Student: The target is a YegP family protein from Cellulophaga: MIKFQIKQGHTYSFKLKSDKGYTLLKSVNFESKEELNQIANNLNNILQERARFERKTNHNGDFTFSLKDENGKILGNSKKYSSEAGMENGIKNLKKTIDFNDYNNTL

The starting antibody Fv, numbered sequentially along its heavy (H:) and light (L:) chains, is: VH: QVQLQQSGAELVKPGASVKISCKASGVIYTNPLINWVKQRPGKGLEWIGQINTLSGKTNYNGKFKGKATLTADKSSSTAYMQLSSLSSEDSAVYFCARLELYVEGPVLLYWGQGTSVTVSS VL: DIQMTQTTSSLSASLGDRVTISCRASQDISNYLNWYQQKPDGTVKLLIYYASYLESGVPSRFSGSGSGTDYSLTISNLEQEDIATYFCQQVRSLPLTFGGGTKLEIK

Here is the predicted structure of the unmutated complex.
Amino acid sequence: MIKFQIKQGHTYSFKLKSDKGYTLLKSVNFESKEELNQIANNLNNILQERARFERKTNHNGDFTFSLKDENGKILGNSKKYSSEAGMENGIKNLKKTIDFNDYNNTL
Amino acid sequence: QVQLQQSGAELVKPGASVKISCKASGVIYTNPLINWVKQRPGKGLEWIGQINTLSGKTNYNGKFKGKATLTADKSSSTAYMQLSSLSSEDSAVYFCARLELYVEGPVLLYWGQGTSVTVSS
Amino acid sequence: DIQMTQTTSSLSASLGDRVTISCRASQDISNYLNWYQQKPDGTVKLLIYYASYLESGVPSRFSGSGSGTDYSLTISNLEQEDIATYFCQQVRSLPLTFGGGTKLEIK
């Protein structure tokens, strides 16, 4: 199950967490509440689209992914994974749908 | 622009079942959280439950467990509510509404036109 | 379950008046309160969310206030189109619950 954490005040951001509470994605900072709201209401659709995930591997063998909007703008970044299988499982867990109970009102 | 189109009015006998549809159309990006609300005069509005039309996951108001069954057809962007074992207490207008997730909390932003169900002997 | 109470079931006022509709929760809902307008033809729209935020496209003569358990909707400079029934709704927790409604009529 994925949970938002929405930071109130000067910076708008979110985290998407697994059912066990592990952070799967940390969002970038957004300039406005309106932008965050638009993204939040589109996340279910964004997460279902294969093209929105950019996978990366560095020389040290670390695997990461980024979530992108339709224009290629980075919406958020994953933690480092030690294996491709671990990273792909992270993406699979992230693709689960967001419901009312997943909303975290940390304003 | 999001629109929710509900099926037409129903006149049914006690003990029967009825299935109401709610079809979403409009913008490409659609939040899948369809809610159902009952309206009787003097009782105000009652939340029945929610369905995530992508996963099929449901949350019910305990008052409507066993009365209402929520389902969805992802391919047609249509949510359904079935009401079983109908009695006069089930005569009402039933709305579907889409829940939107704002930073300031959830809202029921888009509402269907309502479906009148009349249970008569 | 959180009970929502609108003690005034109907209200008459004149064009240009200022009216206030009250809503009380059975427990603290931390401003997770929305206001809806239902026109005589049955159509429903969101007016106010999070107790005091005006939804886009809603006239500025509508405002919301309150905190904790006590909330209100104020309509200034009443217009003919404001003939409707007004419902409060808590969104703090499931099940979502509504007030009984306040029917507004213009003399």

Tutor: All structures and outcomes here are computed predictions, not laboratory measurements.

Student: H:Tyr29 rests against target Asn42 and hydrogen-bonds to target Glu70. Before I order H:p.Tyr29Val, does it hurt binding?

Tutor: Yes, predicted binding suffers. Valine keeps no stable target contact, probably because it lacks tyrosine's reach and hydroxyl.

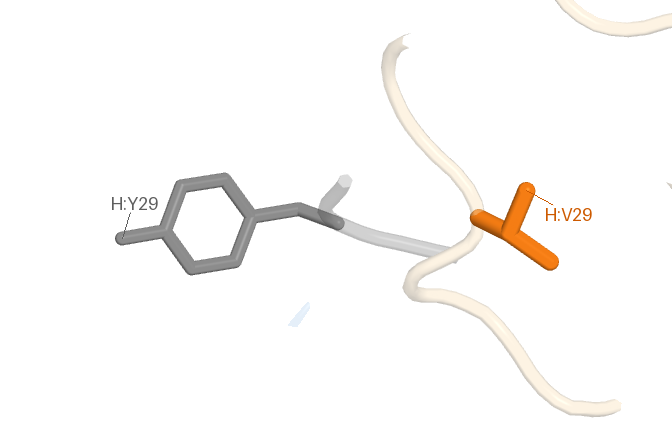
H:p.Tyr29Val, with the old binder overlaid on the new pose, old side chain gray and new orange; target residues, elsewhere blue, are too distant to appear. The close-ups each come from a single predicted structure, whose polar contacts are dashed; the text follows the consensus of the predictions, so the two can differ.

Student: H:Leu33 lies against target Asp99. Where does H:p.Leu33Lys stand relative to the best design so far?

Tutor: Far behind in the prediction, with no reliable bound structure. Despite the nearby acid, this site may tolerate charge poorly.

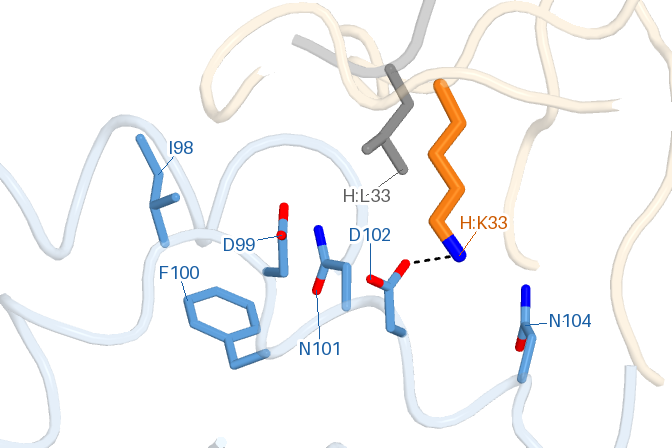
H:p.Leu33Lys with target Asp99, Phe100 and Asn101.

Student: H:Val103 touches target Ile6, Lys33 and Leu36, and its backbone hydrogen-bonds to target Asn37 and Tyr103. Would H:p.Val103Leu compromise the hold?

Tutor: Yes, severely, by prediction. The complex becomes uncertain; perhaps leucine's different branching fits this spot badly.

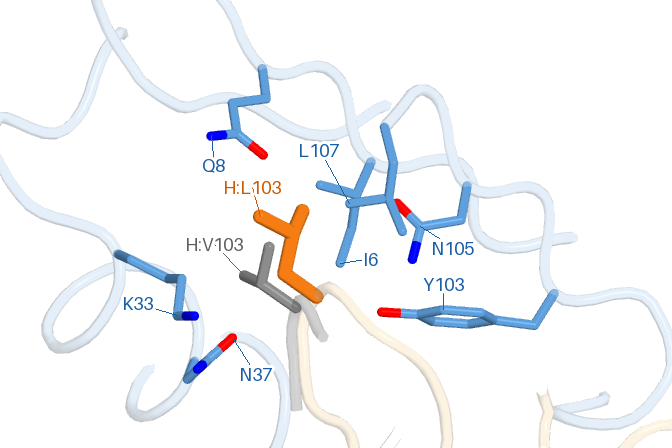
H:p.Val103Leu with target Ile6, Lys33, Asn37 and Tyr103.

Student: H:Asn31 hydrogen-bonds to target Asn41. True or false: H:p.Asn31His changes binding very little.

Tutor: False; modelled binding deteriorates. Histidine leans on target Asn41, with a hydrogen bond between their backbones. Although contacts appear elsewhere, asparagine's amide seems the better partner.

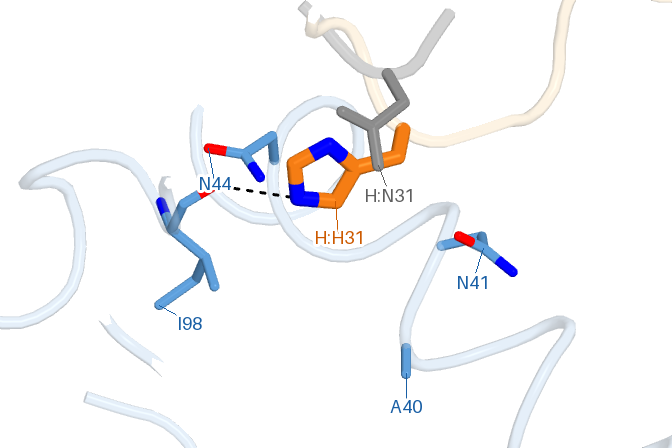
H:p.Asn31His with target Ala40, Asn41 and Asn44.

Student: Back to H:Leu33, beside target Asp99. Does H:p.Leu33Asp hurt binding?

Tutor: Yes, predicted binding suffers greatly, and no dependable arrangement emerges. Repulsion between acids could contribute, but lysine also fares badly, suggesting that leucine's nonpolar surface matters.

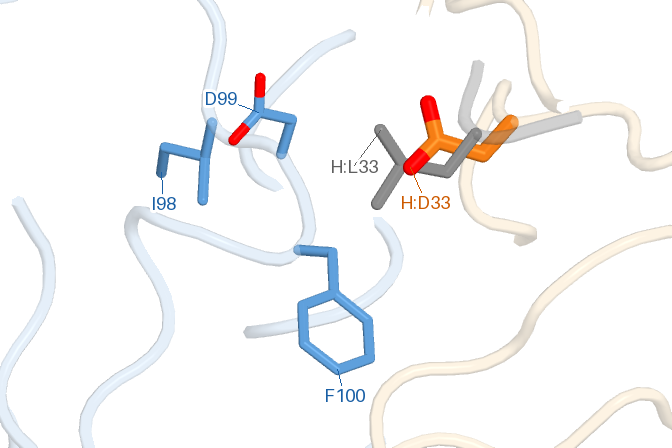
H:p.Leu33Asp with target Ile98, Asp99 and Phe100.

Student: H:Pro32 touches target Asn44, H:Val103 meets target Ile6, Lys33 and Leu36, and L:Ser93 grazes target Phe100. Where does combining H:p.Pro32Ser, H:p.Val103Tyr and L:p.Ser93Trp leave us?

Tutor: Behind the best design so far, as modelled. Tyrosine retains that packing and adds target Tyr12, but loses the backbone bond to target Tyr103. Serine and tryptophan find no lasting partners, and H:Thr30 loses its bond to target Asn45. The substitutions' effects cannot be separated.

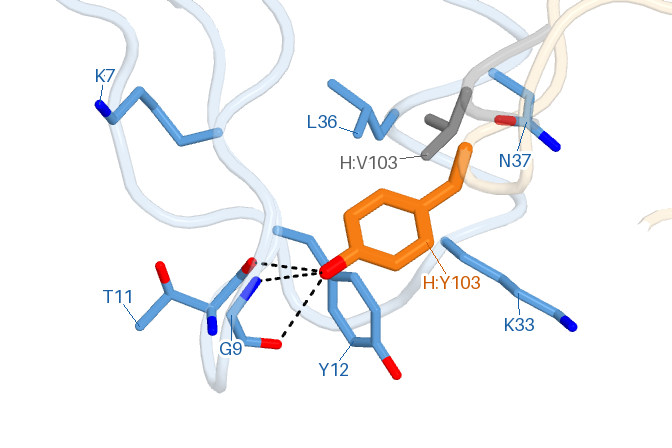
H:p.Val103Tyr with target Tyr12, Lys33, Leu36 and Asn37.

Student: The H:Gly105 backbone hydrogen-bonds to target Tyr103. Would H:p.Gly105Arg compromise the hold?

Tutor: Yes, the expected hold is far weaker, with no trustworthy placement. The loop may need glycine's small size or backbone freedom.

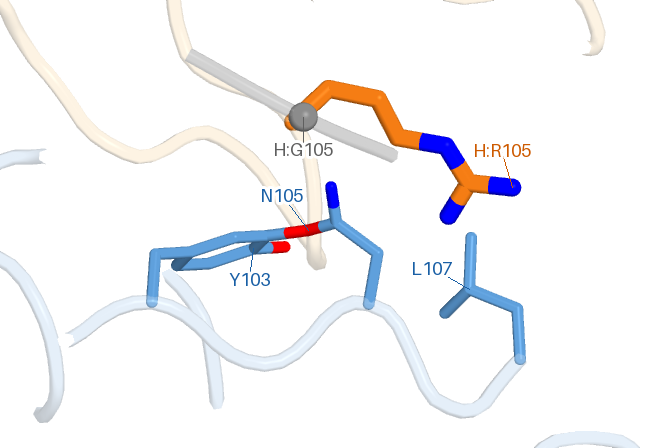
H:p.Gly105Arg overlaid on the earlier pose, with target Tyr103, Asn105 and Leu107.

Student: H:Pro32 meets target Asn44, while H:Pro106 and L:Leu94 contact target Phe100. True or false: H:p.Pro32Ala, H:p.Pro106Glu and L:p.Leu94Tyr together change little.

Tutor: False; computed binding deteriorates sharply, leaving the contacts uncertain. Losing proline rigidity or putting charge beside an aromatic ring could be responsible, but this round isolates neither.

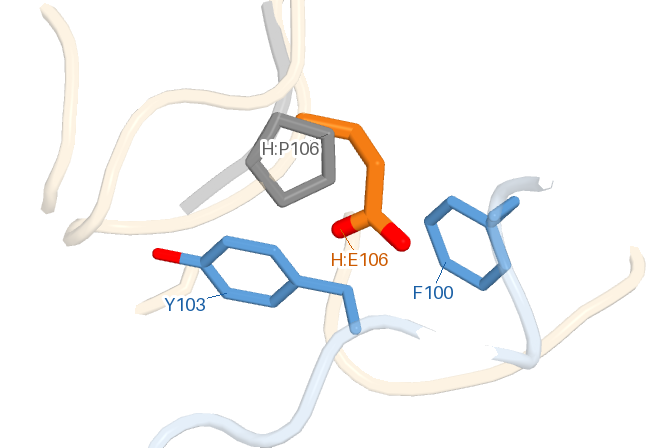
H:p.Pro106Glu overlaid on the earlier pose, with target Phe100 and Tyr103.

Student: H:Thr30 hydrogen-bonds through its backbone to target Asn45. Before I order H:p.Thr30Val, does it hurt binding?

Tutor: Yes, predicted binding suffers badly, and the complex is unresolved. The contacts don't explain this, since valine offers the same backbone.

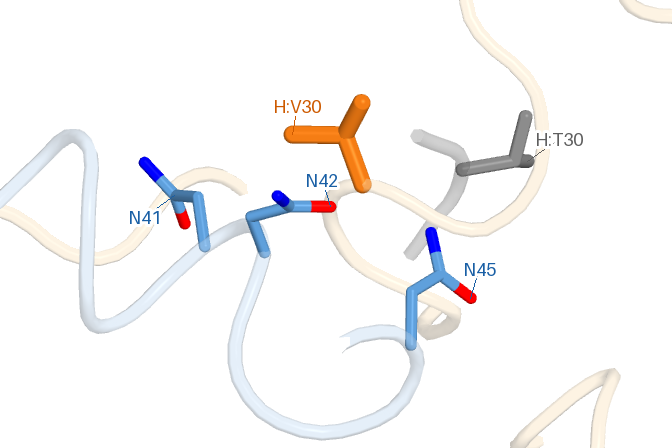
H:p.Thr30Val with target Asn41, Asn42 and Asn45.

Student: H:Tyr102 rests on target Asn37 and makes a backbone hydrogen bond to target Tyr103. Where does H:p.Tyr102Thr stand?

Tutor: About level in the prediction, so the starting design stays. The backbone bond survives without the packing, suggesting the ring is dispensable. Elsewhere, H:Leu101 trades target Tyr103 for target Ala40 and Phe100, and H:Lys57 loses its salt bridge to target Asp99.

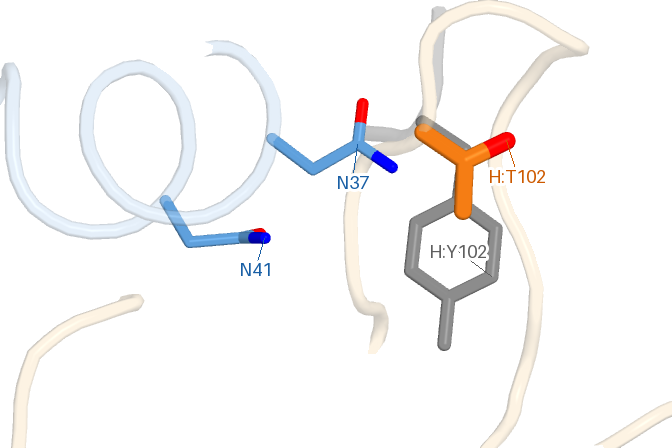
H:p.Tyr102Thr with target Asn37 and Asn41.

Student: H:Ser55 touches target Thr97, H:Leu101 contacts target Asn41 and Tyr103, and H:Glu104 forms a salt bridge with target Lys33. Would H:p.Ser55Asn, H:p.Leu101His and H:p.Glu104Ala together compromise the hold?

Tutor: Yes, the modelled hold weakens greatly, and no convincing complex forms. Removing the salt bridge or making H:101 more polar could be costly, though neither is tested alone.

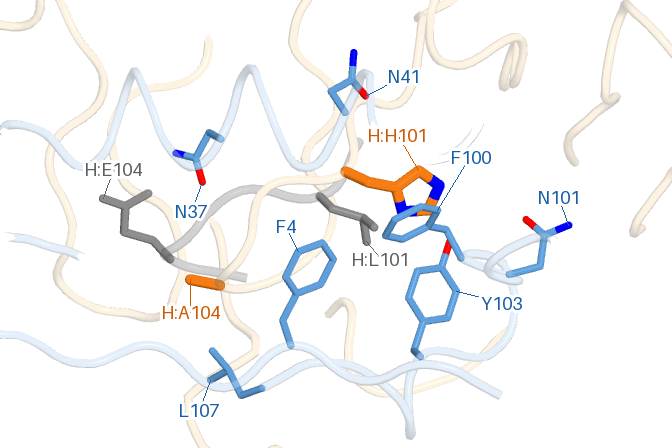
H:p.Leu101His and H:p.Glu104Ala with target Phe4, Asn37, Asn41 and Tyr103.

Student: H:Tyr102 still contacts target Asn37 and Tyr103. True or false: H:p.Tyr102Asp changes binding very little.

Tutor: False; predicted binding improves, making this the best design so far. Aspartate keeps those contacts and adds a hydrogen bond to target Asn37, whose amide plausibly suits a carboxylate; neither tyrosine nor threonine makes that bond. H:Lys57 also gains a salt bridge to target Asp19.

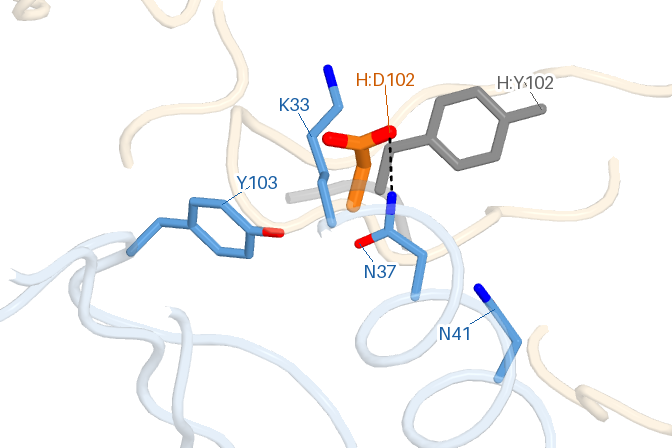
H:p.Tyr102Asp with target Lys33, Asn37, Asn41 and Tyr103.

Student: With H:Asp102 carried forward, H:Gly105 only brushes target Tyr103. Does H:p.Gly105Arg hurt binding now?

Tutor: Yes, expected binding again suffers heavily, with no reliable placement. Since the direct contact is faint, loop shape or crowding seems the likelier cause.

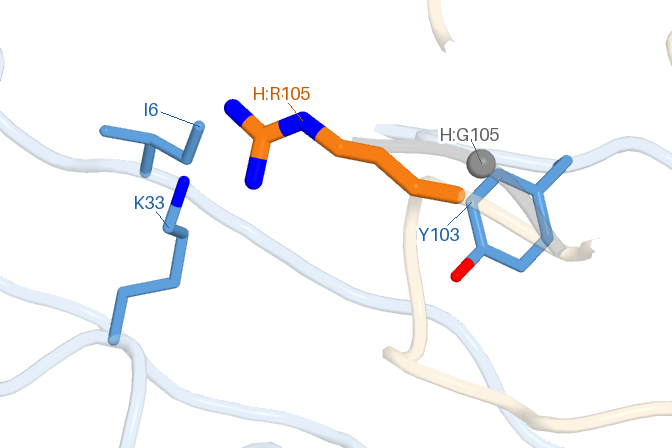
H:p.Gly105Arg overlaid on the earlier pose, with target Ile6, Lys33 and Tyr103.

Student: H:Ser55 now lacks a steady partner, and H:Lys57 pairs with target Asp19 and Asp99. H:Leu101 touches target Ile2 and Ala40, its backbone bonded to target Asn41. Where does the variant with H:p.Ser55Asn, H:p.Lys57Met and H:p.Leu101Phe stand?

Tutor: Ahead of the best design so far, by prediction, so all three carry forward. Asparagine hydrogen-bonds to target Thr97, as H:Asn52 now does. Methionine exchanges the salt bridges for packing against target Lys96 and Thr97. Phenylalanine keeps the backbone bond and nestles among target Phe4, Ile6, Ala40 and Phe100. Filling that hydrophobic pocket may help, but the credit belongs to the set.

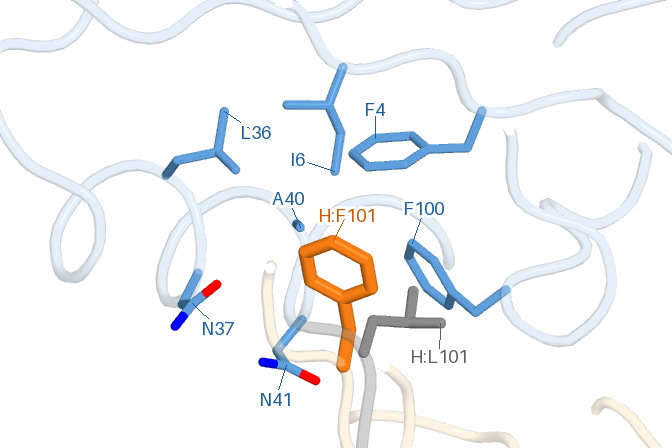
H:p.Leu101Phe with target Phe4, Ile6, Ala40 and Phe100.

Student: H:Pro32 sits against target Asn44. Would H:p.Pro32Thr compromise the hold?

Tutor: Yes, the computed hold is much weaker. Threonine makes no persistent target contact, although H:Tyr29 picks up target Gln38. Proline's ring probably supplies both packing and loop shape.

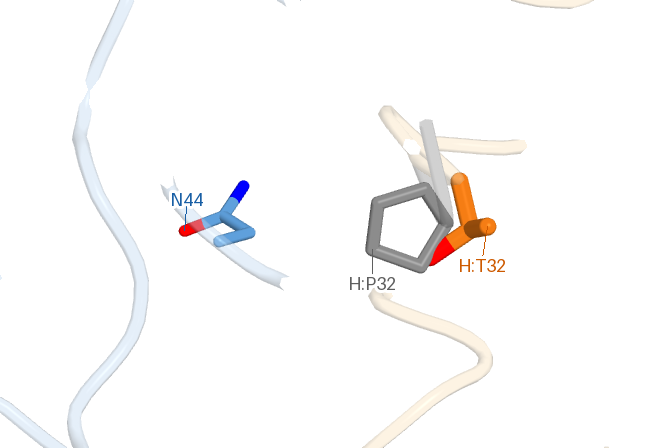
H:p.Pro32Thr with target Asn44.

Student: H:Glu100 scarcely reaches target Asn41. True or false: H:p.Glu100His changes binding very little.

Tutor: False; modelled binding improves, and the substitution is kept. Histidine settles against target Asn41, although L:Tyr32 loses contact with target Tyr103. A flat, largely neutral ring may cover that amide better than a flexible acid.

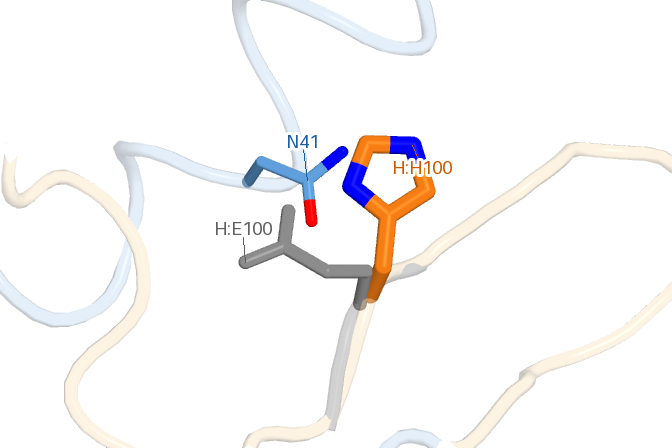
H:p.Glu100His with target Asn41.

Student: H:Leu33 now touches target Phe100. Before I order H:p.Leu33Tyr, does it hurt binding?

Tutor: Yes, predicted binding suffers severely. Tyrosine still meets that ring and contacts appear elsewhere, but H:Asn35, H:Gln50 and H:Asn52 lose hydrogen bonds to target Asn101, Asp99 and Thr97, respectively. The extra bulk probably disrupts this polar network.

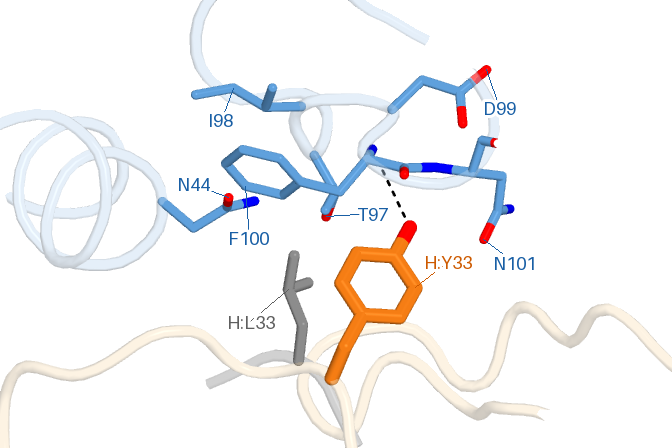
H:p.Leu33Tyr with target Thr97, Asp99, Phe100 and Asn101.

Student: H:Gln50 hydrogen-bonds to target Asp99 and Asn101, H:Asn52 to target Thr97, and H:Asn55 to target Thr97 and the backbone of target Lys95 and Lys96. Where does combining H:p.Gln50Phe, H:p.Asn52Arg and H:p.Asn55Tyr leave us?

Tutor: Far behind in the prediction, without a dependable structure. Replacing these amides with bulky groups probably dismantles their hydrogen bonds, though no single substitution can be blamed.

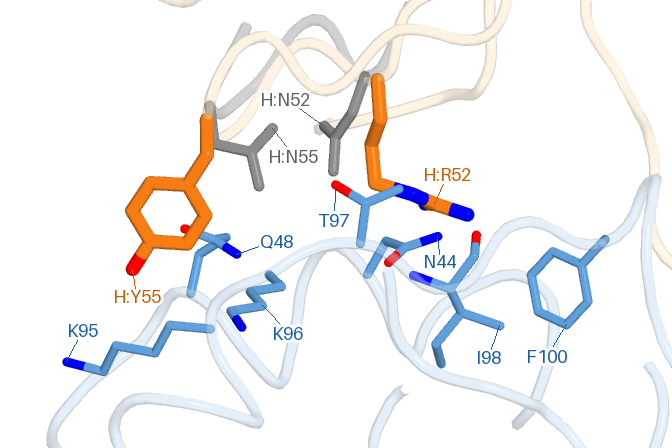
H:p.Asn55Tyr and H:p.Asn52Arg overlaid on the earlier pose, with target Lys95, Lys96 and Thr97.

Student: Which design is best overall?

Tutor: The one carrying H:p.Ser55Asn, H:p.Lys57Met, H:p.Glu100His, H:p.Leu101Phe and H:p.Tyr102Asp. It is predicted to bind far better than the start, with a confidently modelled interface: VH: QVQLQQSGAELVKPGASVKISCKASGVIYTNPLINWVKQRPGKGLEWIGQINTLNGMTNYNGKFKGKATLTADKSSSTAYMQLSSLSSEDSAVYFCARLHFDVEGPVLLYWGQGTSVTVSS VL: DIQMTQTTSSLSASLGDRVTISCRASQDISNYLNWYQQKPDGTVKLLIYYASYLESGVPSRFSGSGSGTDYSLTISNLEQEDIATYFCQQVRSLPLTFGGGTKLEIK

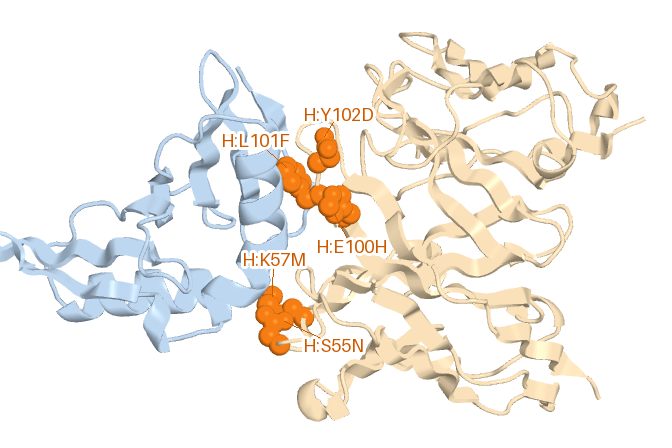
The final complex, with the target pale blue, the binder pale orange and the changed side chains as orange spheres.

Student: What does this target want from a binder?

Tutor: The predictions favor a third heavy-chain loop that combines hydrophobic packing with polar partners for the target's helix: aspartate at H:102 for target Asn37, histidine at H:100 for target Asn41, and valine retained at H:103. Phenylalanine at H:101, among target Phe4, Ile6, Ala40 and Phe100, is favored as a set with H:Asn55 and H:Met57.

Around target Phe100, they favor modest nonpolar side chains such as H:Leu33 and H:Pro106, bordered by amides at H:35, H:50, H:52, H:55 and H:59 that hydrogen-bond along the target loop bearing Thr97, Asp99 and Asn101. L:Leu94 and L:Leu96 rest against that same loop. H:Tyr29 is best kept, as are H:Thr30, H:Asn31 and H:Pro32, which meet target Asn45, Asn41 and Asn44.

They disfavor charge or a bulky ring at H:33, arginine in place of H:Gly105, and replacing the amides at H:50, H:52 and H:55 together with large residues. Even mild-looking changes, such as valine at H:30 or leucine at H:103, carry a large predicted cost.